# A nanobody against the helical face of a GIY-YIG domain

The binder covers an exposed helix of mixed charged and hydrophobic residues, together with the strand beside it. The target is a GIY-YIG domain-containing protein from an Acidobacteriota bacterium, possibly shown as a single domain. All structures and binding effects here are computed, and none is measured.

Target: MLNSTSETNETRLWTVYLIECQDGTYYCGVCLLERLELRIAEHNSGKGARYTSARYPVKLITSTKGLNKQQAYRLEYRVKKMRRDKKIACLKNYRT

Starting nanobody: QVQLVESGGRLVQTGGSLRLSCAASGDDISRYTMGWFRQAPGKEREFVAAIMGRGGRPYYADSVAGRFTISRDNAKNTVALQMNSLKPEDTAIYYCAAMRRTSPNLFQLYWGQGTQVTVSS

In silico complex, binder last:
């Protein structure tokens, strides 16, 4: 019997974001869209992620509009594997 | 420019309660995600609670969920943290933060100077 879980997965509440770290490298993450500002502040406190903890301050480059949860996680995996020069365009062009 | 001033930190006994307040000036906080972070001696600053912009939902660190309540009063330009069932591990300087993305390349983040909370055993 399907439940409210499918409603949660269909809700477009998620974003995939790309930040530039202080060393010029990129970090790609996913979070709830409404939490994006908080997530960036966490990265800039030094406790956002292992990768960024030694590389703050960070700058938000771009983020997607709202996606459902499965779309967001699939996109994040793809972006992490892409060449650096393709990441921004991928996020900007995805279902916006 | 947003300035944030925290108040209400003091010494309390284990099991006690405190209410922290953060007064903002310089801009209307209704458009900001407002948050509380804390830093205990010898530790990194950690997230405690946040309340999203207009109409937003609160979020809590697991360590405080069920004990702390964040609220905002946009008319008074303030945010509060009600802290109940306090434990010695809640001892820290508590910082108010205001966060907003205004454009693809502009992220605003402001911190207050902090208020000391000490929970004695």
């Amino acid at each position: 019997m399907l439940n409210s879980t499918s409603e949660t997965n269909e809700t477009r509440l998620w974003t995939v974001y790309l930040i530039e770290c202080q060393d010029g490298t990129y970090y790609c993450g996913v979070c709830l869209l409404e939490r994006l500002e908080l997530r960036i502040a966490e990265h800039n406190s030094g406790k956002g992620a292992r990768y960024t903890s030694a590389r703050y301050p960070v700058k938000l480059i771009t983020s997607t509009k709202g996606l459902n949860k499965q779309q967001a996680y699939r996109l994040e995996y793809r972006v992490k594997k892409m060449r650096r020069d393709k990441k921004i365009a991928c996020l900007k062009n995805y279902r916006t | 420019q947003v300035q944030l001033v925290e108040s209400g930190g003091r010494l309390v006994q284990t099991g006690g309660s405190l209410r922290l307040s953060c007064a903002a000036s310089g801009d209307d906080i209704s458009r900001y995600t407002m948050g509380w972070f804390r830093q205990a001696p010898g530790k990194e600053r950690e997230f405690v609670a946040a309340i999203m912009g207009r109409g937003g939902r609160p979020y809590y660190a697991d360590s405080v969920a069920g004990r702390f309540t964040i609220s905002r009063d946009n008319a008074k330009n303030t945010v509060a943290l009600q802290m109940n069932s306090l434990k010695p591990e809640d001892t820290a300087i508590y910082y108010c933060a205001a966060m907003r993305r205004t454009s693809p390349n502009l992220f605003q983040l402001y911190w207050g100077q902090g208020t000391q909370v000490t929970v004695s055993s």

Numbering runs sequentially along each chain, without an antibody scheme. The nanobody's CDR2 faces target Glu34, Arg35 and Leu38, while CDR3 lies across Glu37, Ile40 and Ala41 and reaches strand residues Leu60 and Ser63. Substitutions are always in the binder. Each mutant is compared with the reference, the best design so far.

## R101V

Arg101 in CDR3 lies against target Glu37 and Leu60 and hydrogen-bonds to Ser63. With valine here, predicted affinity is higher, and the mutant becomes the reference. Val101 gives up the Ser63 bond but keeps both other contacts, adds Leu36 and hydrogen-bonds to Glu37 through its backbone. A compact hydrophobic side chain probably suits the two leucines better than a long charged one.

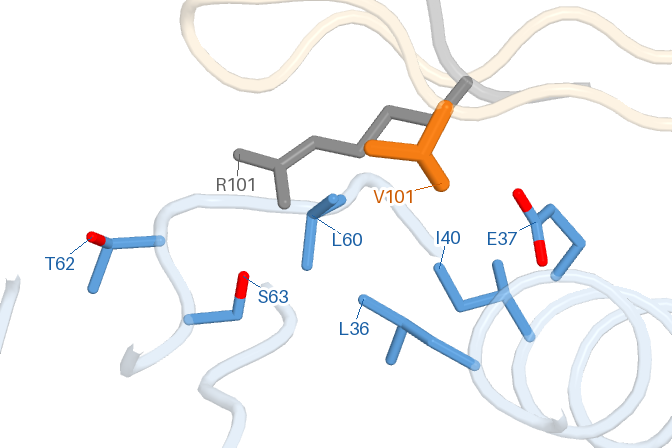
R101V near target Leu36, Glu37, Leu60 and Ser63, with the old side chain gray, the new one orange and target residues blue. These views use one predicted model apiece and draw its polar contacts as dashes; the discussion ignores those that don't recur across predictions.

## F107D

Phe107 in CDR3 covers target Glu37, Ile40 and Ala41. Aspartate leaves predicted affinity about the same, and the reference stays. The nanobody adopts a different pose, with Asp107 only grazing target Arg12, Leu32 and Arg35, so the tie does not show that the ring is dispensable in the original pose.

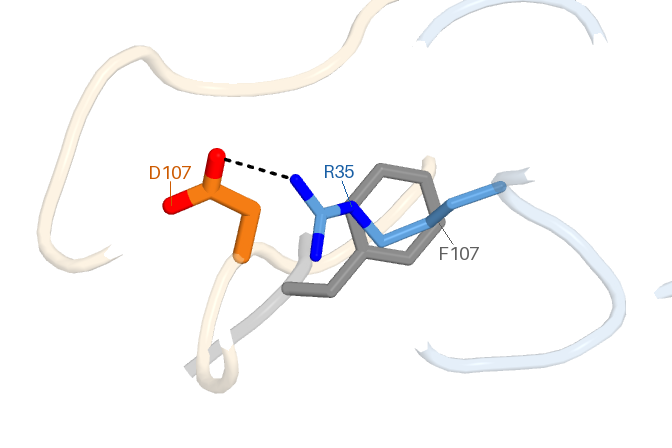
F107D near target Arg35, with the old binder laid onto the new pose.

## A50P+P104L

Ala50 in CDR2 touches target Leu38, and Pro104 in CDR3 brushes Arg95. The pair is favored by the calculation and carried forward. Pro50 still meets Leu38, Leu104 finds no lasting partner, and a few contacts elsewhere disappear. The contacts do not explain the gain, and neither substitution can be credited alone.

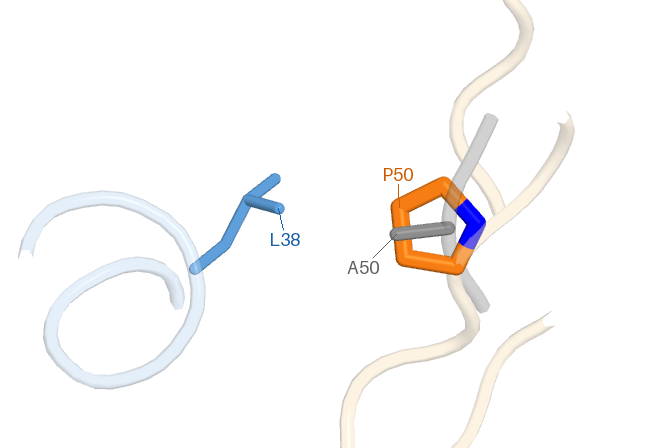
A50P beside target Leu38.

## M52I+R54S

In CDR2, Met52 rests against target Glu34 and Arg35, while Arg54 only skims Glu34. Predicted affinity is lower for this mutant, which is set aside. Ile52 keeps both neighbors and Ser54 has none. A poorer fit of branched isoleucine or the loss of positive charge near Glu34 could be responsible.

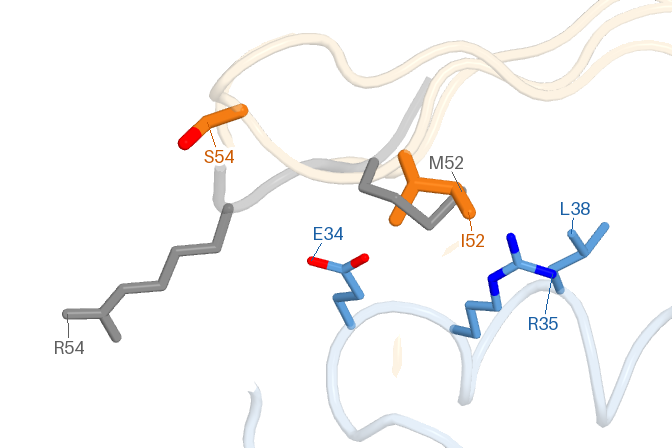
M52I+R54S with target Glu34, Arg35 and Leu38.

## G55N

Gly55 in CDR2 has no stable contact with the target. Asparagine is predicted to improve binding and enters the reference. Asn55 lies against target Glu34 and hydrogen-bonds to it, so the likely benefit is a new donor for an exposed carboxylate.

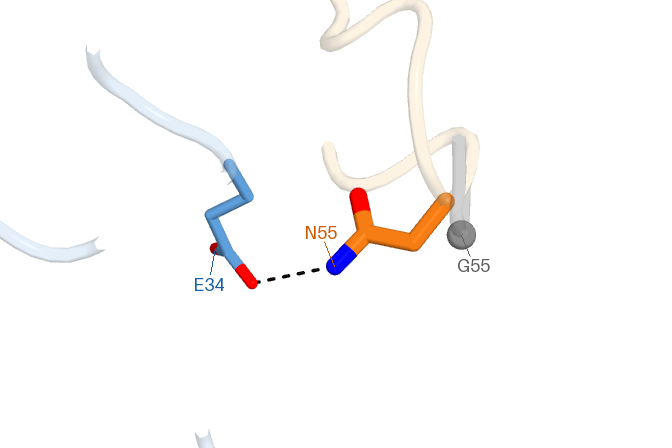
G55N beside target Glu34.

## L106T

Leu106 in CDR3 does not engage the target. The calculation disfavors threonine, and leucine stays. Thr106 makes no steady contact either, leaving the loss unexplained at the interface.

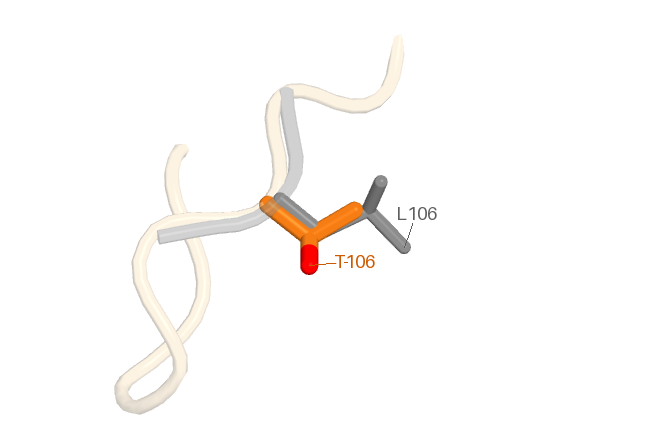
L106T, with no target residue close enough to draw.

## Y59D+V101D

Tyr59 in CDR2 hydrogen-bonds to target Arg12 and Glu34 and leans on Arg35. Val101 sits among Leu36, Glu37 and Leu60. With both changed to aspartate, predicted affinity is far lower and the mutant is dropped. No reliable pose emerges. Each new carboxylate would approach a target glutamate, and Asp101 would also face two leucines, so either could be costly.

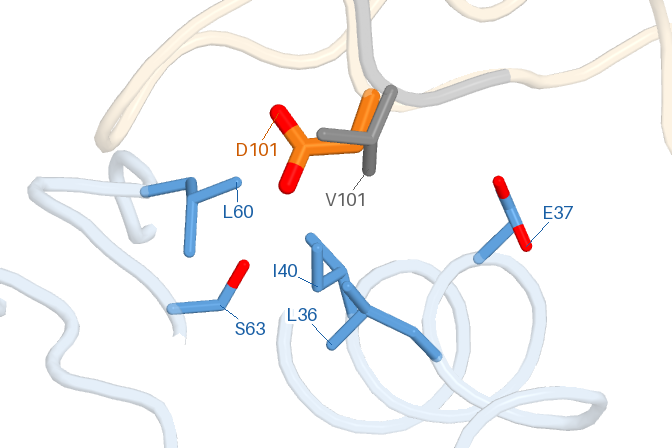
V101D laid onto the earlier pose, near target Leu36, Glu37 and Leu60.

## M52I+N105T+L106T

Met52 contacts target Arg35 and Leu38. Asn105 in CDR3 touches Leu60 and Thr62, hydrogen-bonding to the latter, while Leu106 has no partner. The combination is predicted to impair binding severely and is discarded. The complex cannot be modelled with confidence, so the loss cannot be traced to particular contacts.

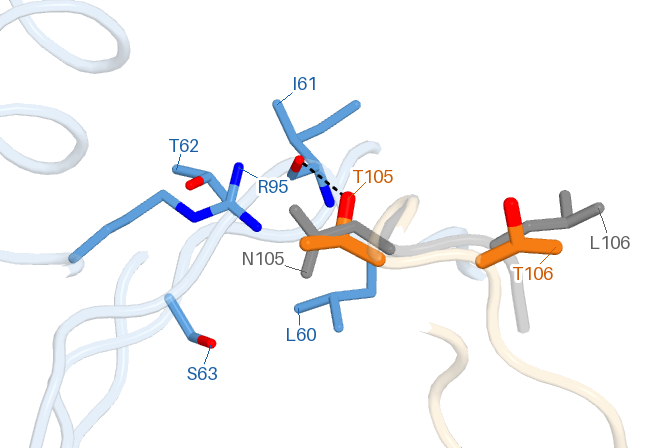
N105T+L106T near target Leu60, Thr62 and Ser63.

## M52I+N105T+Q108E

Met52 and Asn105 start from those same contacts, and Gln108 in CDR3 is clear of the target. This mutant is disfavored by the calculation, leaving the reference in place. Ile52 touches only Glu34, Thr105 contacts Thr62 and hydrogen-bonds to the Ile61 backbone, and Glu108 finds no partner. Binder Arg54 also loses its hold on Leu33 and its salt bridge to Glu37, which suggests that the trouble lies in CDR2.

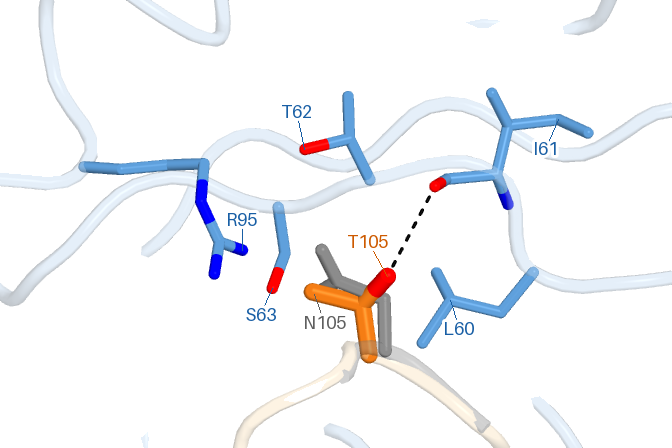
N105T near target Leu60, Ile61 and Thr62.

## R57D

Arg57 in CDR2 forms a salt bridge with target Glu34, though it also sits near the like-charged Arg12. Reversing its charge makes predicted affinity much lower, so arginine stays. Asp57 has no steady contact, and binder Arg54 lets go of Leu33 and Glu34. Attraction to Glu34 apparently matters more than any repulsion from Arg12.

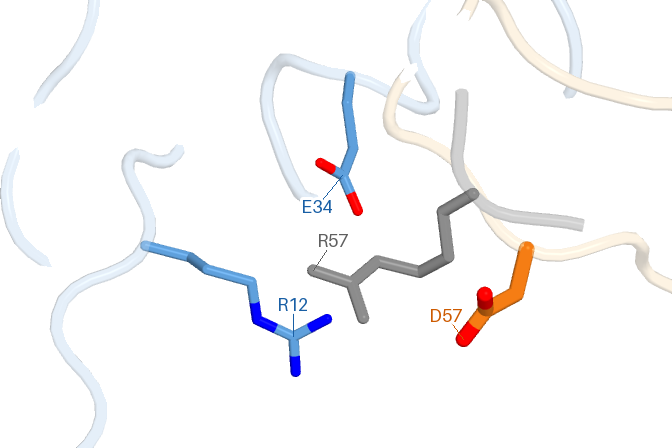
R57D with target Arg12 and Glu34.

## P58I+S103N+N105T

Pro58 in CDR2 and Ser103 in CDR3 lack target partners, while Asn105 contacts Leu60 and Thr62. Predicted affinity is higher, and all three substitutions join the reference. Ile58 stays off the target, Asn103 brushes Arg95, and Thr105 rests on Thr62. Neighboring Leu104 now touches Lys65 and makes two backbone hydrogen bonds to Ser63, one directly to the target backbone. Better seating of CDR3 along the strand may explain the gain, though no single substitution is isolated.

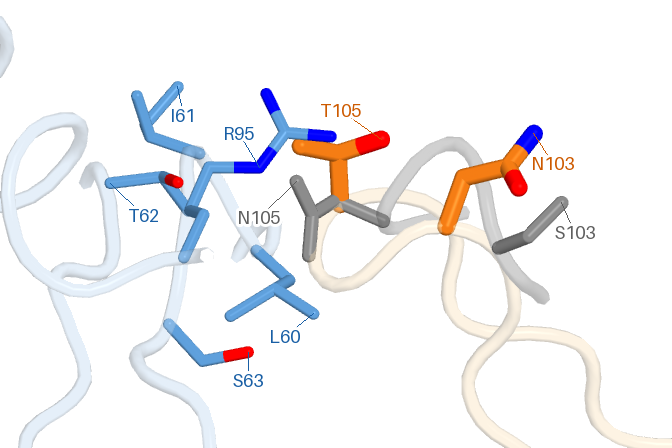
S103N+N105T near target Thr62, Ser63 and Arg95.

## M52I+L104S+T105S

Met52 spans target Glu34, Arg35 and Leu38. Leu104 bonds to Ser63 and touches Lys65 and Arg95, and Thr105 meets Thr62. These substitutions are predicted to impair binding and are not kept. Ser105 contacts Leu60 and Thr62, but Ser104 detaches, Ile52 loses Arg35, and binder Arg54 leaves Leu33 and Glu34. Loosening of either loop could account for the result.

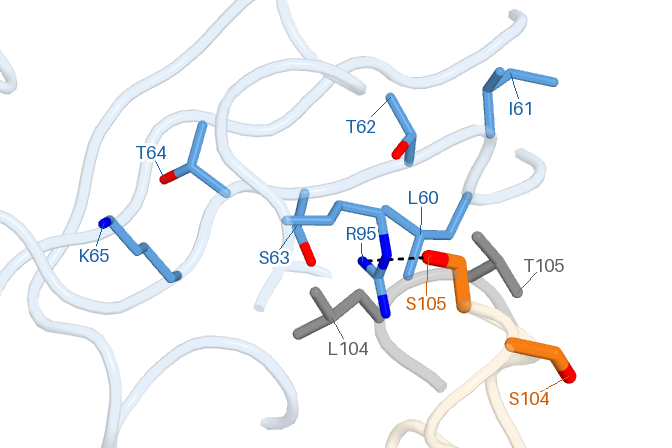
L104S+T105S near target Thr62, Ser63, Lys65 and Arg95.

## Y59R+L104F+F107L

Tyr59 hydrogen-bonds to target Glu34 and lies against Arg35, Leu104 holds Ser63, and Phe107 covers Glu37, Ile40, Ala41 and Leu60. The calculation strongly disfavors this mutant, and the reference stands. Its placement on the target is uncertain. Arg59 might be repelled by Arg35 and Leu107 might cover less of the hydrophobic patch, but the three effects cannot be separated.

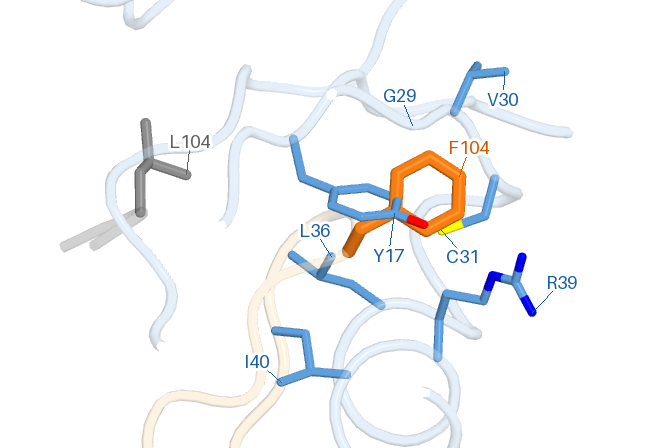
L104F laid onto the earlier pose, near target Tyr17, Cys31, Leu36 and Arg39.

## M52I

Met52, which contacts target Glu34, Arg35 and Leu38, now changes alone. Predicted affinity is lower, so methionine remains. Ile52 reaches only Glu34, and binder Arg54 and Asn55 both lose close packing with that glutamate. A long, flexible side chain seems to follow the helix better than a β-branched one, which may also contribute to the earlier losses involving M52I.

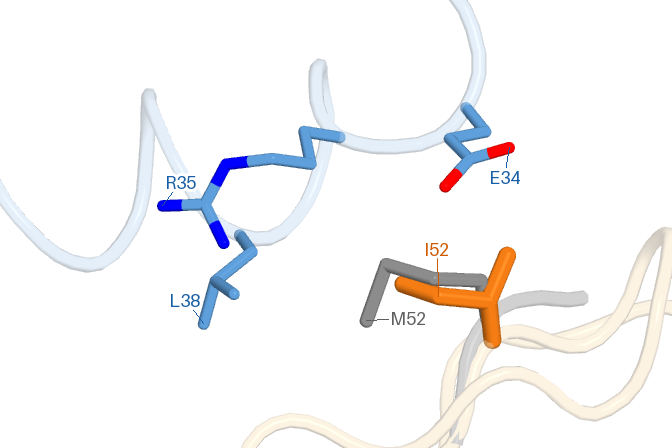
M52I with target Glu34, Arg35 and Leu38.

## R54V+V101T

Arg54 touches target Leu33 and Glu34, hydrogen-bonds to the Leu33 backbone and forms a salt bridge with Glu37. Val101 contacts Leu36, Glu37 and Leu60. The pair is predicted to impair binding greatly and is dropped. Val54 retains only Glu34, while Thr101 adds a hydrogen bond to Glu37 but loses Leu60. The new bond apparently cannot offset the missing charge pair and hydrophobic contact.

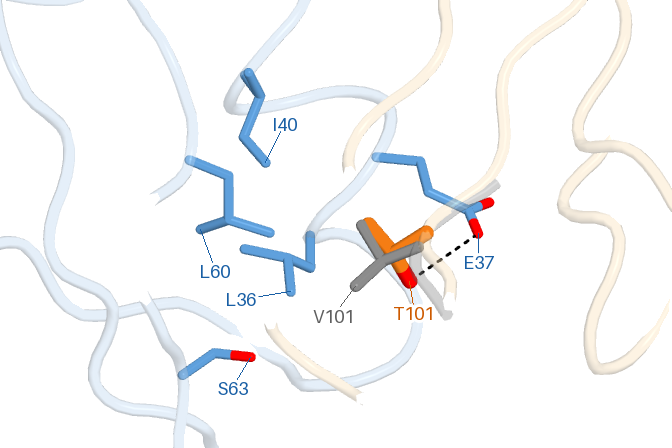
V101T near target Leu36, Glu37 and Leu60.

## G53R+L106T+L109A

Gly53 in CDR2 and Leu109 in CDR3 have no steady contacts, and Leu106 just grazes target Leu60. The calculation favors this mutant, which becomes the reference. Arg53 forms a salt bridge with Glu37, while Thr106 still grazes Leu60 and Ala109 stays clear. Elsewhere, binder Thr33 meets Glu37, and framework Phe37 and Glu44 reach Ala41 and Tyr56. The salt bridge is a plausible source of the gain, particularly as L106T alone was disfavored earlier, but G53R is not tested by itself.

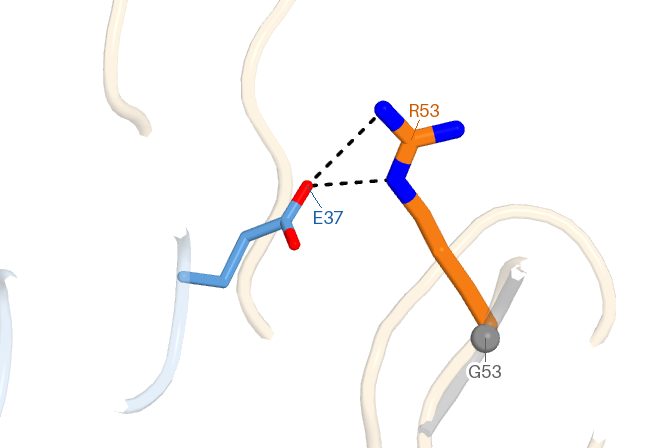
G53R beside target Glu37.

## V101Y

Val101 nestles among target Leu36, Glu37 and Leu60, with a backbone hydrogen bond to Glu37. With tyrosine, predicted affinity is far lower, and valine is retained. The calculation finds no dependable pose. The rigid ring is probably too bulky for a site that accommodates valine or a flexible arginine.

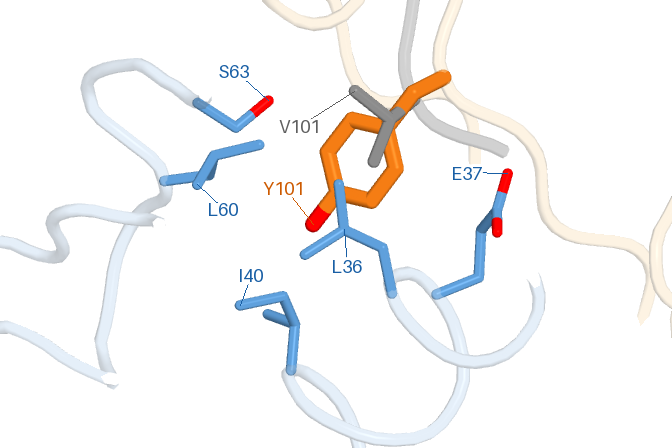
V101Y laid onto the earlier pose, near target Leu36, Glu37, Ile40 and Leu60.

## The resulting design and what the target wants

The best design carries A50P+G53R+G55N+P58I+R101V+S103N+P104L+N105T+L106T+L109A. Its predicted affinity is far higher than that of the starting nanobody, and its interface is modelled with confidence.

Final nanobody: QVQLVESGGRLVQTGGSLRLSCAASGDDISRYTMGWFRQAPGKEREFVAPIMRRNGRIYYADSVAGRFTISRDNAKNTVALQMNSLKPEDTAIYYCAAMRVTNLTTFQAYWGQGTQVTVSS

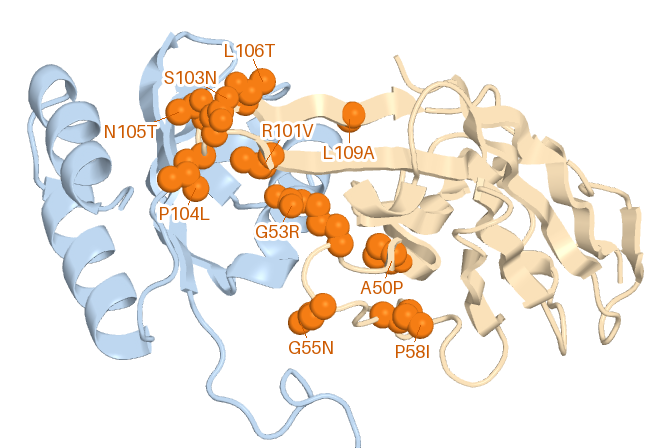
The final complex, with the target pale blue, the binder pale orange and side chains that differ from the start as orange spheres.

The predictions favor positive charges and hydrogen-bond donors around the target's two helix glutamates. Binder Arg57, Asn55 and Tyr59 engage Glu34, Arg53 pairs with Glu37, and Arg54 lies against Leu33 and Glu34. The single substitutions at 55 and 57 give the clearest support.

For the hydrophobic surface, they favor flexible methionine at binder position 52, joining Phe37, Phe47 and Pro50 around target Leu38, and a small nonpolar side chain at 101 against Leu36 and Leu60. Phe107 covers Ile40 and Leu60, though its necessity is unresolved. Along the strand, the favored arrangement has the Leu104 backbone bonded to target Ser63 and Thr105 against Thr62.

The calculations argue against an acid at 57, isoleucine at 52 and a bulky aromatic at 101. Replacing Arg54 or Tyr59, or putting aspartate or threonine at 101, also looks unfavorable, although those substitutions appear only in combinations.